Nanobody variants against FabG

The target is the 3-oxoacyl-[acyl-carrier-protein] reductase FabG from Alphaproteobacteria.

Target sequence: MKTALITGAARGIGLATADVLIEAGWQVALVDRDGDALAEAVTTRDNVHGIFCDVSDPDAVDGMITETLRHFGRIDGLVNNAGVADFGPIEETGFDRWKTVMETNLDGVFLCTQAATPALKDSRGAIVNIASISGLRASTLRVAYGTSKAAVIQLTLQQAVELGEYGIRANAVCPGPVKTKLAMAVHSQDIIDAYHDAIPLNRYGSEREIADVIAFLLSDKASFVTGQTIAADGGFEATGVGLPALRK

Starting nanobody, numbered sequentially along the chain: QVQLQESGGGLVQPGGSLRLSCAASGFTFSKAFMNWVRQAPGEGREWVSSISGSGTYTYYADSVKGRFTIARDNVKNTLYLLMDSLKSDDTAVYYCARLKFGGVIYGGTYDSWGQGTQVTVSS

Computed backbone of the complex, before any changes:
């Protein structure tokens, strides 16, 4: 039975990915620093094991790998999904806020991959790193966030090149706007309309739609896919100069 | 600075009841997964119960299910263990402990401990 370790798995894309993999016959280590959300996710699911971990803490990451191996005996897939968003103007982005974003979004990916590498060599496993379209193109008010996600994209290339000789594949997924409870709560109707107009598919994606791409990249169907960055964004990044007003 | 202070232990007869308290300070109590752990004379530490930050999710060792109740008061930053139907096997030092990152959400490892409170069940 294949084992996935998923960070940021108590909600959102991470939890949706866990559900897709469970349906596909995997067992899943659900990792999150939000203890209540993690407890809820674990209580309602079979074939999971909840691990309370902040990915920016190297000792916690080592404990996470040890516990996953003790419980499941193997790691076949690593999904680096834990992340924080901290948005604001560049001149108002304090260095402590910058460091906080980097410690989770970038350092966490590095730490989890490094710690999981011995197990991934044994299984000839796969890595999927969750970046963002903000790592491919600059997005308004995403100074630290976008920079961290661009760094994750480059780190994915390094992982693919260096770990390929061990049969390990590494790929990045760049989600576009996803319809989440948080996004719907904070996005004004003007923001929603602007995204709908700018996205070629004219809608937000679902968490499940992103999860399906992640699961494909972890699967044997992607056996020759490594070092790739896939935008799952309804065409948003590809558009360049998509002006809805031109259709009128 | 993290501080955990247990109280409420004592001598009680079999079938009796006790309520343990743990006063917490130096961290955001409402976000911490909290635990009771006990150590009987000459034995290792045994996980007893865990409670999530909100109090919504509780977990119990099989040896205490149905007899012990874990609770928390996030306004007073206090953790509780209500112990009913006490047995001689429950004699131990009881510790309040905060769950450490990197382990399971219950029954894992702990990064902060209290001094403990003695519970003695004897006729």
């Amino acid at each position: 039975m294949k084992t996935a370790l998923i960070t940021g798995a108590a909600r959102g894309i991470g939890l949706a990915t866990a559900d897709v993999l469970i349906e596909a016959g995997w067992q899943v280590a659900l990792v999150d620093r939000d203890g209540d959300a993690l407890a809820e996710a674990v209580t309602t699911r079979d074939n999971v094991h909840g691990i309370f971990c902040d990915v920016s803490d190297p000792d916690a990451v080592d404990g996470m790998i040890t516990e996953t191996l003790r419980h499941f005996g193997r790691i076949d897939g690593l999904v680096n999904n834990a992340g924080v968003a901290d948005f604001g103007p560049i001149e108002e982005t304090g260095f402590d806020r910058w460091k906080t974003v980097m410690e989770t979004n970038l350092d966490g990916v590095f730490l989890c991959t490094q710690a999981a590498t011995p197990a991934l060599k044994d299984s000839r496993g796969a890595i999927v790193n969750i970046a963002s379209i903000s790592g491919l193109r600059a997005s308004t008010l995403r100074v630290a966030y976008g920079t961290s996600k661009a760094a994750v994209i480059q780190l994915t290339l390094q992982q693919a090149v260096e770990l390929g000789e061990y049969g390990i594949r590494a790929n990045a997924v760049c989600p576009g706007p996803v319809k989440t409870k948080l996004a719907m709560a904070v996005h004004s109707q003007d923001i929603i309309d602007a995204y709908h107009d700018a996205i070629p598919l004219n809608r937000y994606g679902s968490e499940r739609e992103i999860a399906d791409v992640i699961a494909f990249l972890l699967s044997d169907k992607a056996s020759f896919v490594t070092g790739q960055t896939i935008a799952a964004d309804g065409g948003f990044e590809a558009t360049g100069v998509g002006l809805p007003a031109l259709r009128k | 600075q993290v501080q955990l202070q247990e109280s409420g232990g004592g001598l009680v007869q079999p079938g009796g009841s006790l309520r343990l308290s743990c006063a917490a300070s130096g961290f955001t109590f409402s976000k911490a997964f909290m635990n009771w752990v006990r150590q009987a004379p000459g034995e290792g530490r045994e996980w007893v119960s865990s409670i999530s930050g909100s109090g919504t999710y509780t977990y119990y060792a099989d040896s205490v299910k149905g007899r012990f109740t874990i609770a928390r008061d996030n306004v007073k930053n206090t953790l509780y263990l209500l112990m009913d139907s006490l047995k001689s096997d429950d004699t131990a030092v009881y510790y309040c402990a905060r769950l450490k990152f990197g382990g399971v959400i219950y029954g894992g490892t702990y990064d902060s401990w209290g001094q403990g409170t003695q519970v003695t069940v004897s006729s």

All structures and outcomes here are computed predictions, with no experimental measurement behind them.

The first design substitutes T to R at position 56, in CDR2, and is expected to help. The threonine only grazes target D36, and the arginine has no stable partner, so local contacts do not explain the gain. The nanobody shifts, moving its F101 from target R33, F52 and C53 to D59 and G63. This design becomes the parent, the base for further substitutions.

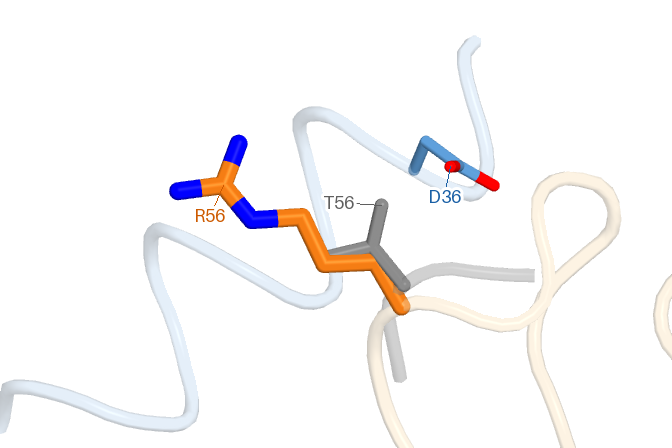
T to R at position 56 near target D36, with the old side chain gray, the new one orange and target residues blue. Here and below, any dashes link polar atoms that lie close in one sampled model; the description keeps to bonds found in a majority of the models.

Changing Y to N at position 57, also in CDR2, is expected to hurt badly. The tyrosine lies against A39 and E40 on a target helix, whereas the asparagine variant has no reliable placement. A small polar amide probably cannot replace the ring's broad packing surface. The parent keeps Y57.

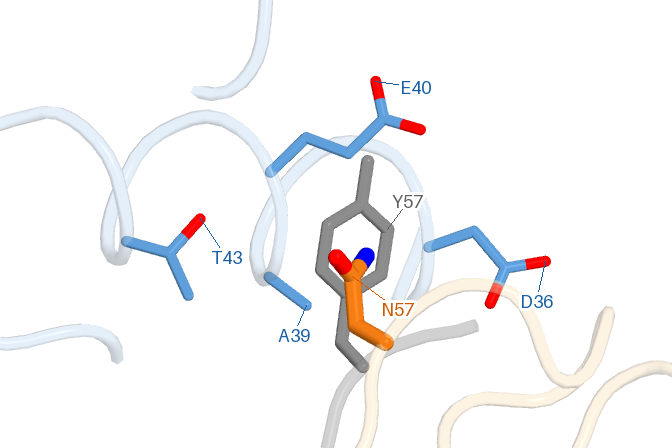
Y to N at position 57, with target D36, A39, E40 and T43.

In CDR1, F to W at position 33 is expected to hurt a great deal. Both rings touch target G35 and A39, so the contacts offer no clear cause. The larger indole may fit poorly so close to the helix, and it is not kept.

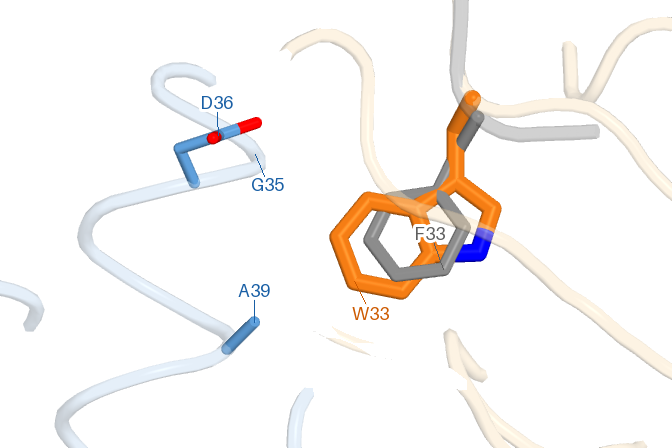
F to W at position 33, beside target G35, D36 and A39.

Next comes S to T at position 52, in CDR2, which is expected to help. Threonine preserves the serine's hydrogen bond to target D36 and also packs against that residue, plausibly through its extra methyl group. Elsewhere, binder K100 gains a salt bridge to target D57, while binder F33 and V104 lose contact with target A39 and F52, respectively. This design is the new parent.

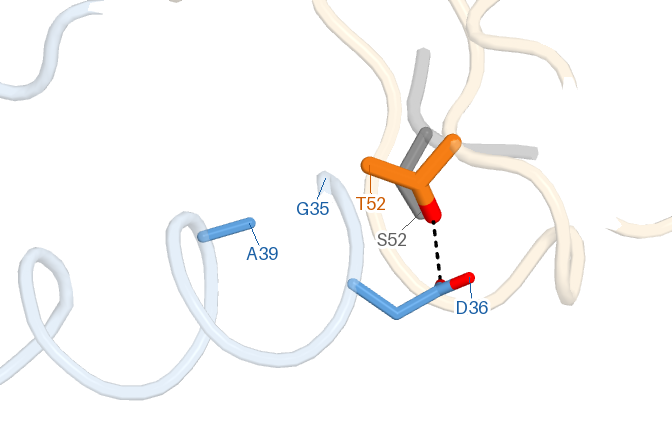
S to T at position 52, with target G35, D36 and A39.

Two CDR3 substitutions together, F to R at position 101 and V to H at position 104, are expected to hurt severely. In the parent, F101 rests on target D59, A60 and G63, while binder V104 touches target L38 and G50 and forms a backbone hydrogen bond with the latter. The variant cannot be placed with confidence. Losing hydrophobic packing is a plausible cause, but neither substitution can be singled out, and both are dropped.

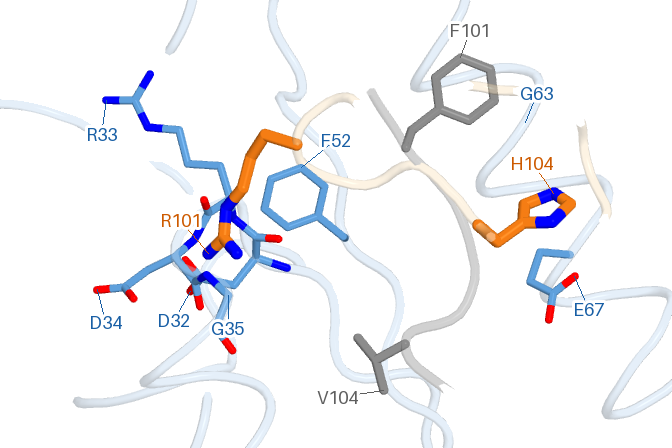
F to R at position 101 and V to H at position 104, overlaid on the parent's pose near target R33, F52, G63 and E67.

With G to M at position 102, the change is expected to hurt greatly. The glycine's backbone hydrogen-bonds to that of F52 in a target strand, and with methionine no dependable pose emerges. This close approach may need glycine's small size or flexibility. The parent stands.

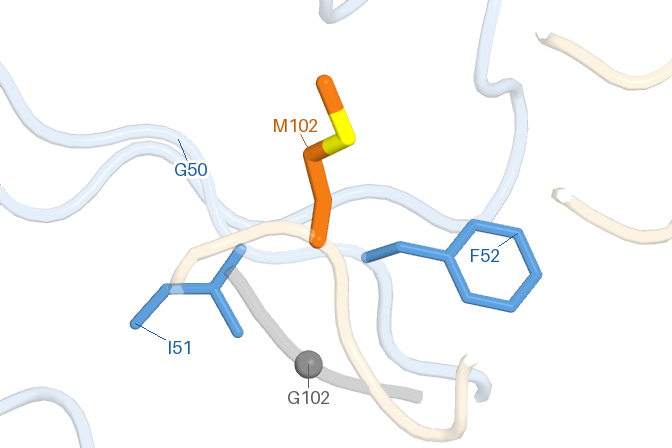
G to M at position 102, beside target G50, I51 and F52.

Pairing G to K at position 53 with K to L at position 100 is expected to hurt substantially. The parent's G53 backbone hydrogen-bonds to target D36, and its K100 forms salt bridges with target D57 and D59. The variant's placement is uncertain. Crowding in CDR2, loss of charge in CDR3 or both could be responsible, and the pair is discarded.

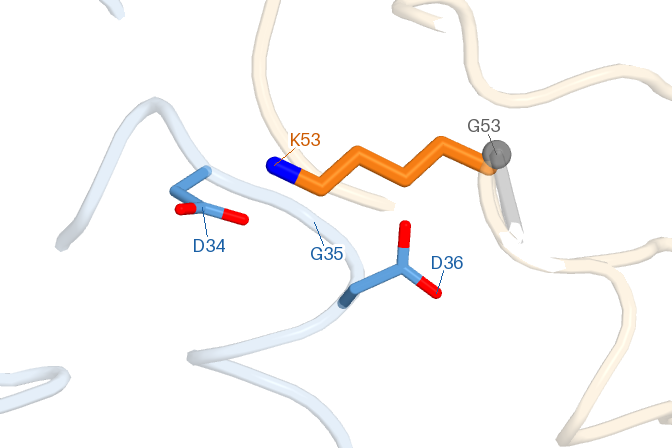
G to K at position 53, overlaid on the parent's pose near target D34, G35 and D36.

Another design combines F to M at position 101 with V to P at position 104 and is expected to make little difference. The pose shifts: binder residue 101 trades target D59, A60 and G63 for F52, C53 and D54, and binder residue 104 trades target L38 and G50 for E67. Binder G102 and G103 gain backbone hydrogen bonds to target M64 and F52, respectively, but the links from binder G53 to target D36 and binder K100 to target D57 disappear. Gains and losses seem to cancel, and the parent is retained.

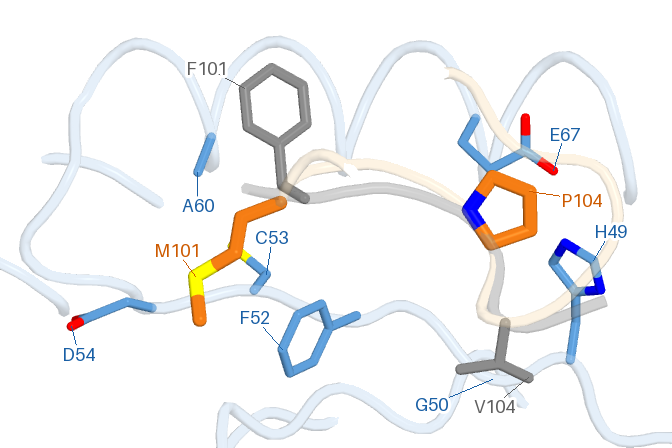
F to M at position 101 and V to P at position 104, with target F52, C53, D54 and E67.

Substituting F to L at position 101 along with G to M at position 102 is expected to hurt badly. No trustworthy pose replaces the parent's packing on target D59, A60 and G63 or its backbone bond to target F52. Methionine at 102 is very damaging alone, so it could account for this result, and the leucine's effect remains unknown. Neither is carried forward.

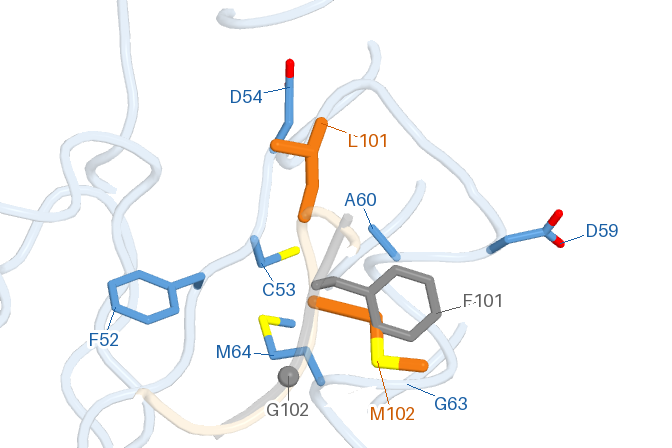
F to L at position 101 and G to M at position 102, near target F52, D59, A60 and G63.

On its own, F to M at position 101 is expected to hurt. The side chain again moves from target D59, A60 and G63 to F52, C53 and D54, with the same exchange of backbone bonds and loss of the salt bridge to target D57. Binder V104 leaves target L38 and meets H49. Flexible methionine may pack less well than a flat ring, a cost that proline at 104 apparently offsets in the earlier pair. F101 stays in the parent.

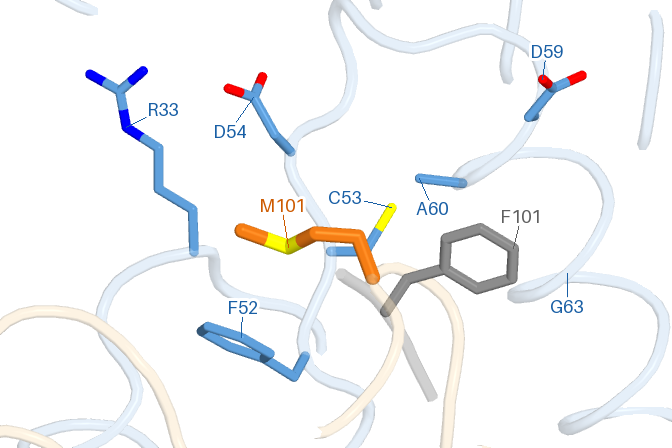
F to M at position 101, among target F52, C53, D54, D59, A60 and G63.

Back in CDR2, S to Y at position 54 is expected to hurt. Serine hydrogen-bonds to target D36 through both backbone and side chain. Tyrosine keeps the backbone bond but replaces the other with packing, which probably serves a carboxylate less well. Binder Y106 gains a contact with target R70, but the design is set aside.

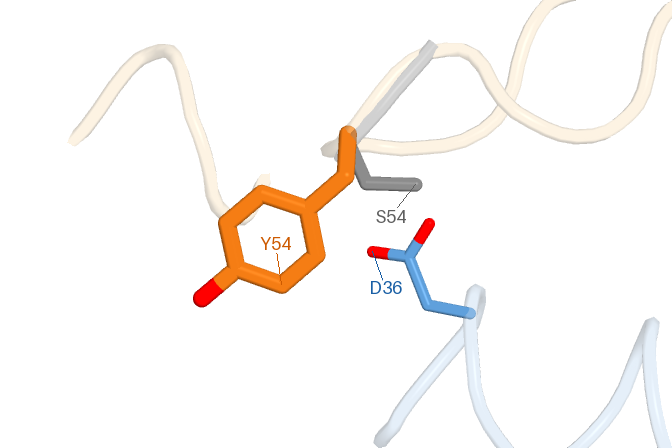
S to Y at position 54, next to target D36.

Taken alone, G to K at position 53 is expected to hurt severely. The glycine's backbone bonds to target D36, while the lysine variant again lacks a credible pose, even with binder K100 intact. Despite the acidic target residues nearby, this turn may have no room for a long side chain. Glycine remains.

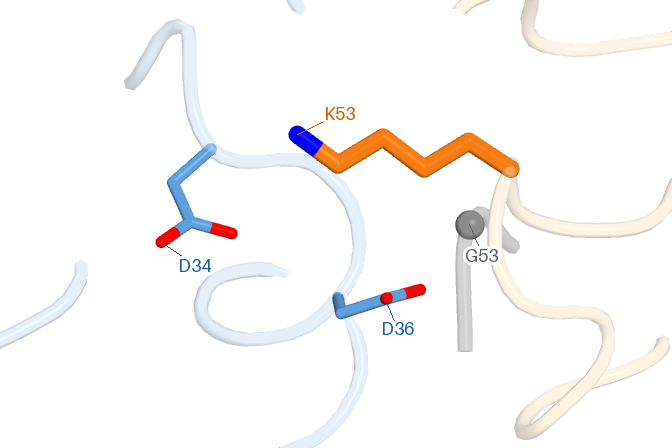
G to K at position 53, with target D34 and D36.

Combining F to I at position 33, in CDR1, with L to A at position 99, in CDR3, is expected to help. Isoleucine keeps the contact with target G35 and adds F52, which alanine touches just as leucine does. The nanobody shifts, returning its F101 from target D59 and A60 to R33, F52 and C53, and its K100 loses the salt bridge to target D57. The smaller side chains may let the loops settle better around target F52, though neither can be credited separately. Both enter the new parent.

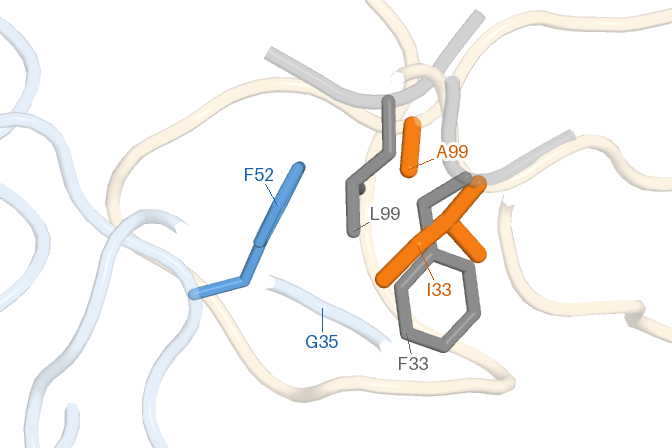
F to I at position 33 and L to A at position 99, with target G35 and F52.

From this parent, S to R at position 54 is expected neither to help nor to hurt. Arginine retains the backbone bond to target D36, swaps the side-chain bond for packing and forms a salt bridge with target D34. Binder T52 adds packing on target G35, and binder R56 a backbone bond to target D36. The lost serine bond and repulsion from nearby target R11 may offset these gains, and serine is kept.

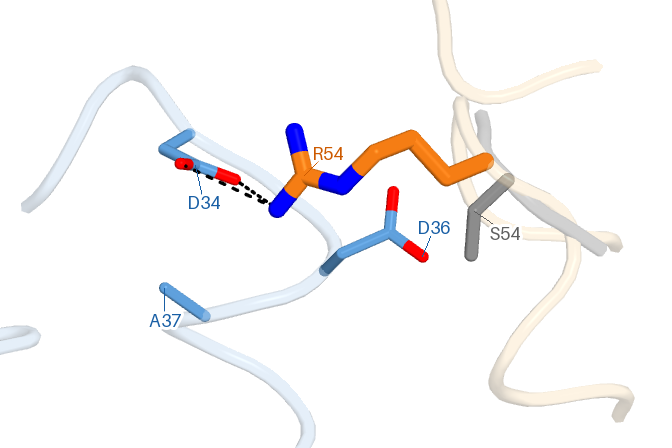
S to R at position 54, near target D34, D36 and A37.

Little change is expected from V to Y at position 104, in CDR3. Valine touches target E67, and tyrosine reaches H49 as well. Binder I105 exchanges target V42 for A39 and gains a backbone bond to target G50. The added contacts bring no evident benefit, so the parent is unchanged.

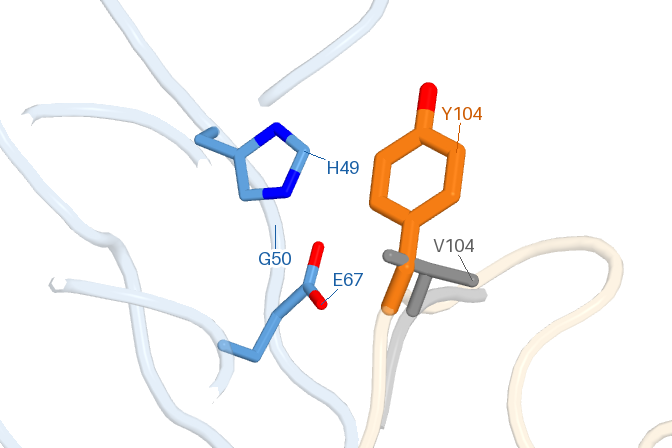
V to Y at position 104, with target H49, G50 and E67.

The best design overall carries I33, T52, R56 and A99, which together are expected to help greatly relative to the start.

Its sequence: QVQLQESGGGLVQPGGSLRLSCAASGFTFSKAIMNWVRQAPGEGREWVSSITGSGRYTYYADSVKGRFTIARDNVKNTLYLLMDSLKSDDTAVYYCARAKFGGVIYGGTYDSWGQGTQVTVSS

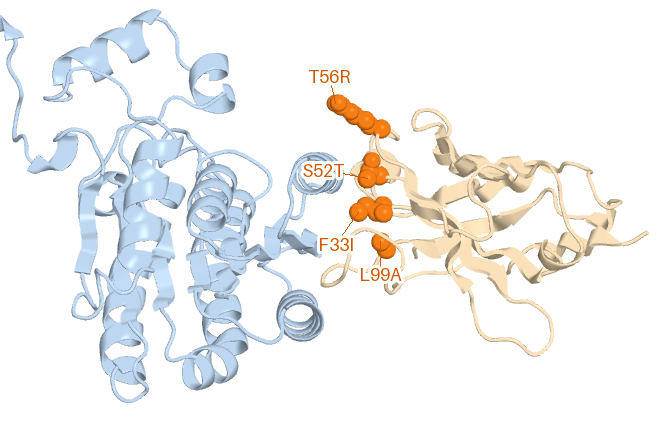
The whole final complex, with the target pale blue, the binder pale orange and side chains that differ from the start as orange spheres.

The predictions favor a binder that holds the target helix around D36 and the target strand around F52. At the helix, they favor small hydroxyl side chains in CDR2, T52 and S54, to hydrogen-bond with target D36, and an aromatic ring at binder position 57 to cover target A39 and E40. Arginine is tolerated at binder position 54 and preferred to threonine at 56, where it has no steady contact.

At the strand, the favored binder has compact hydrophobic residues at positions 33 and 99, judged as a pair, and phenylalanine at 101. Its glycines at 102 and 103 bond backbone to backbone with target F52, while its I105 rests on target L38, V42 and G50. Binder position 104 is more permissive, accepting valine or tyrosine.

The predictions argue against long side chains in place of binder G53 or G102, tryptophan at 33, tyrosine at 54, asparagine at 57 and methionine alone at 101. On this surface, they appear to reward close fit more than added bulk.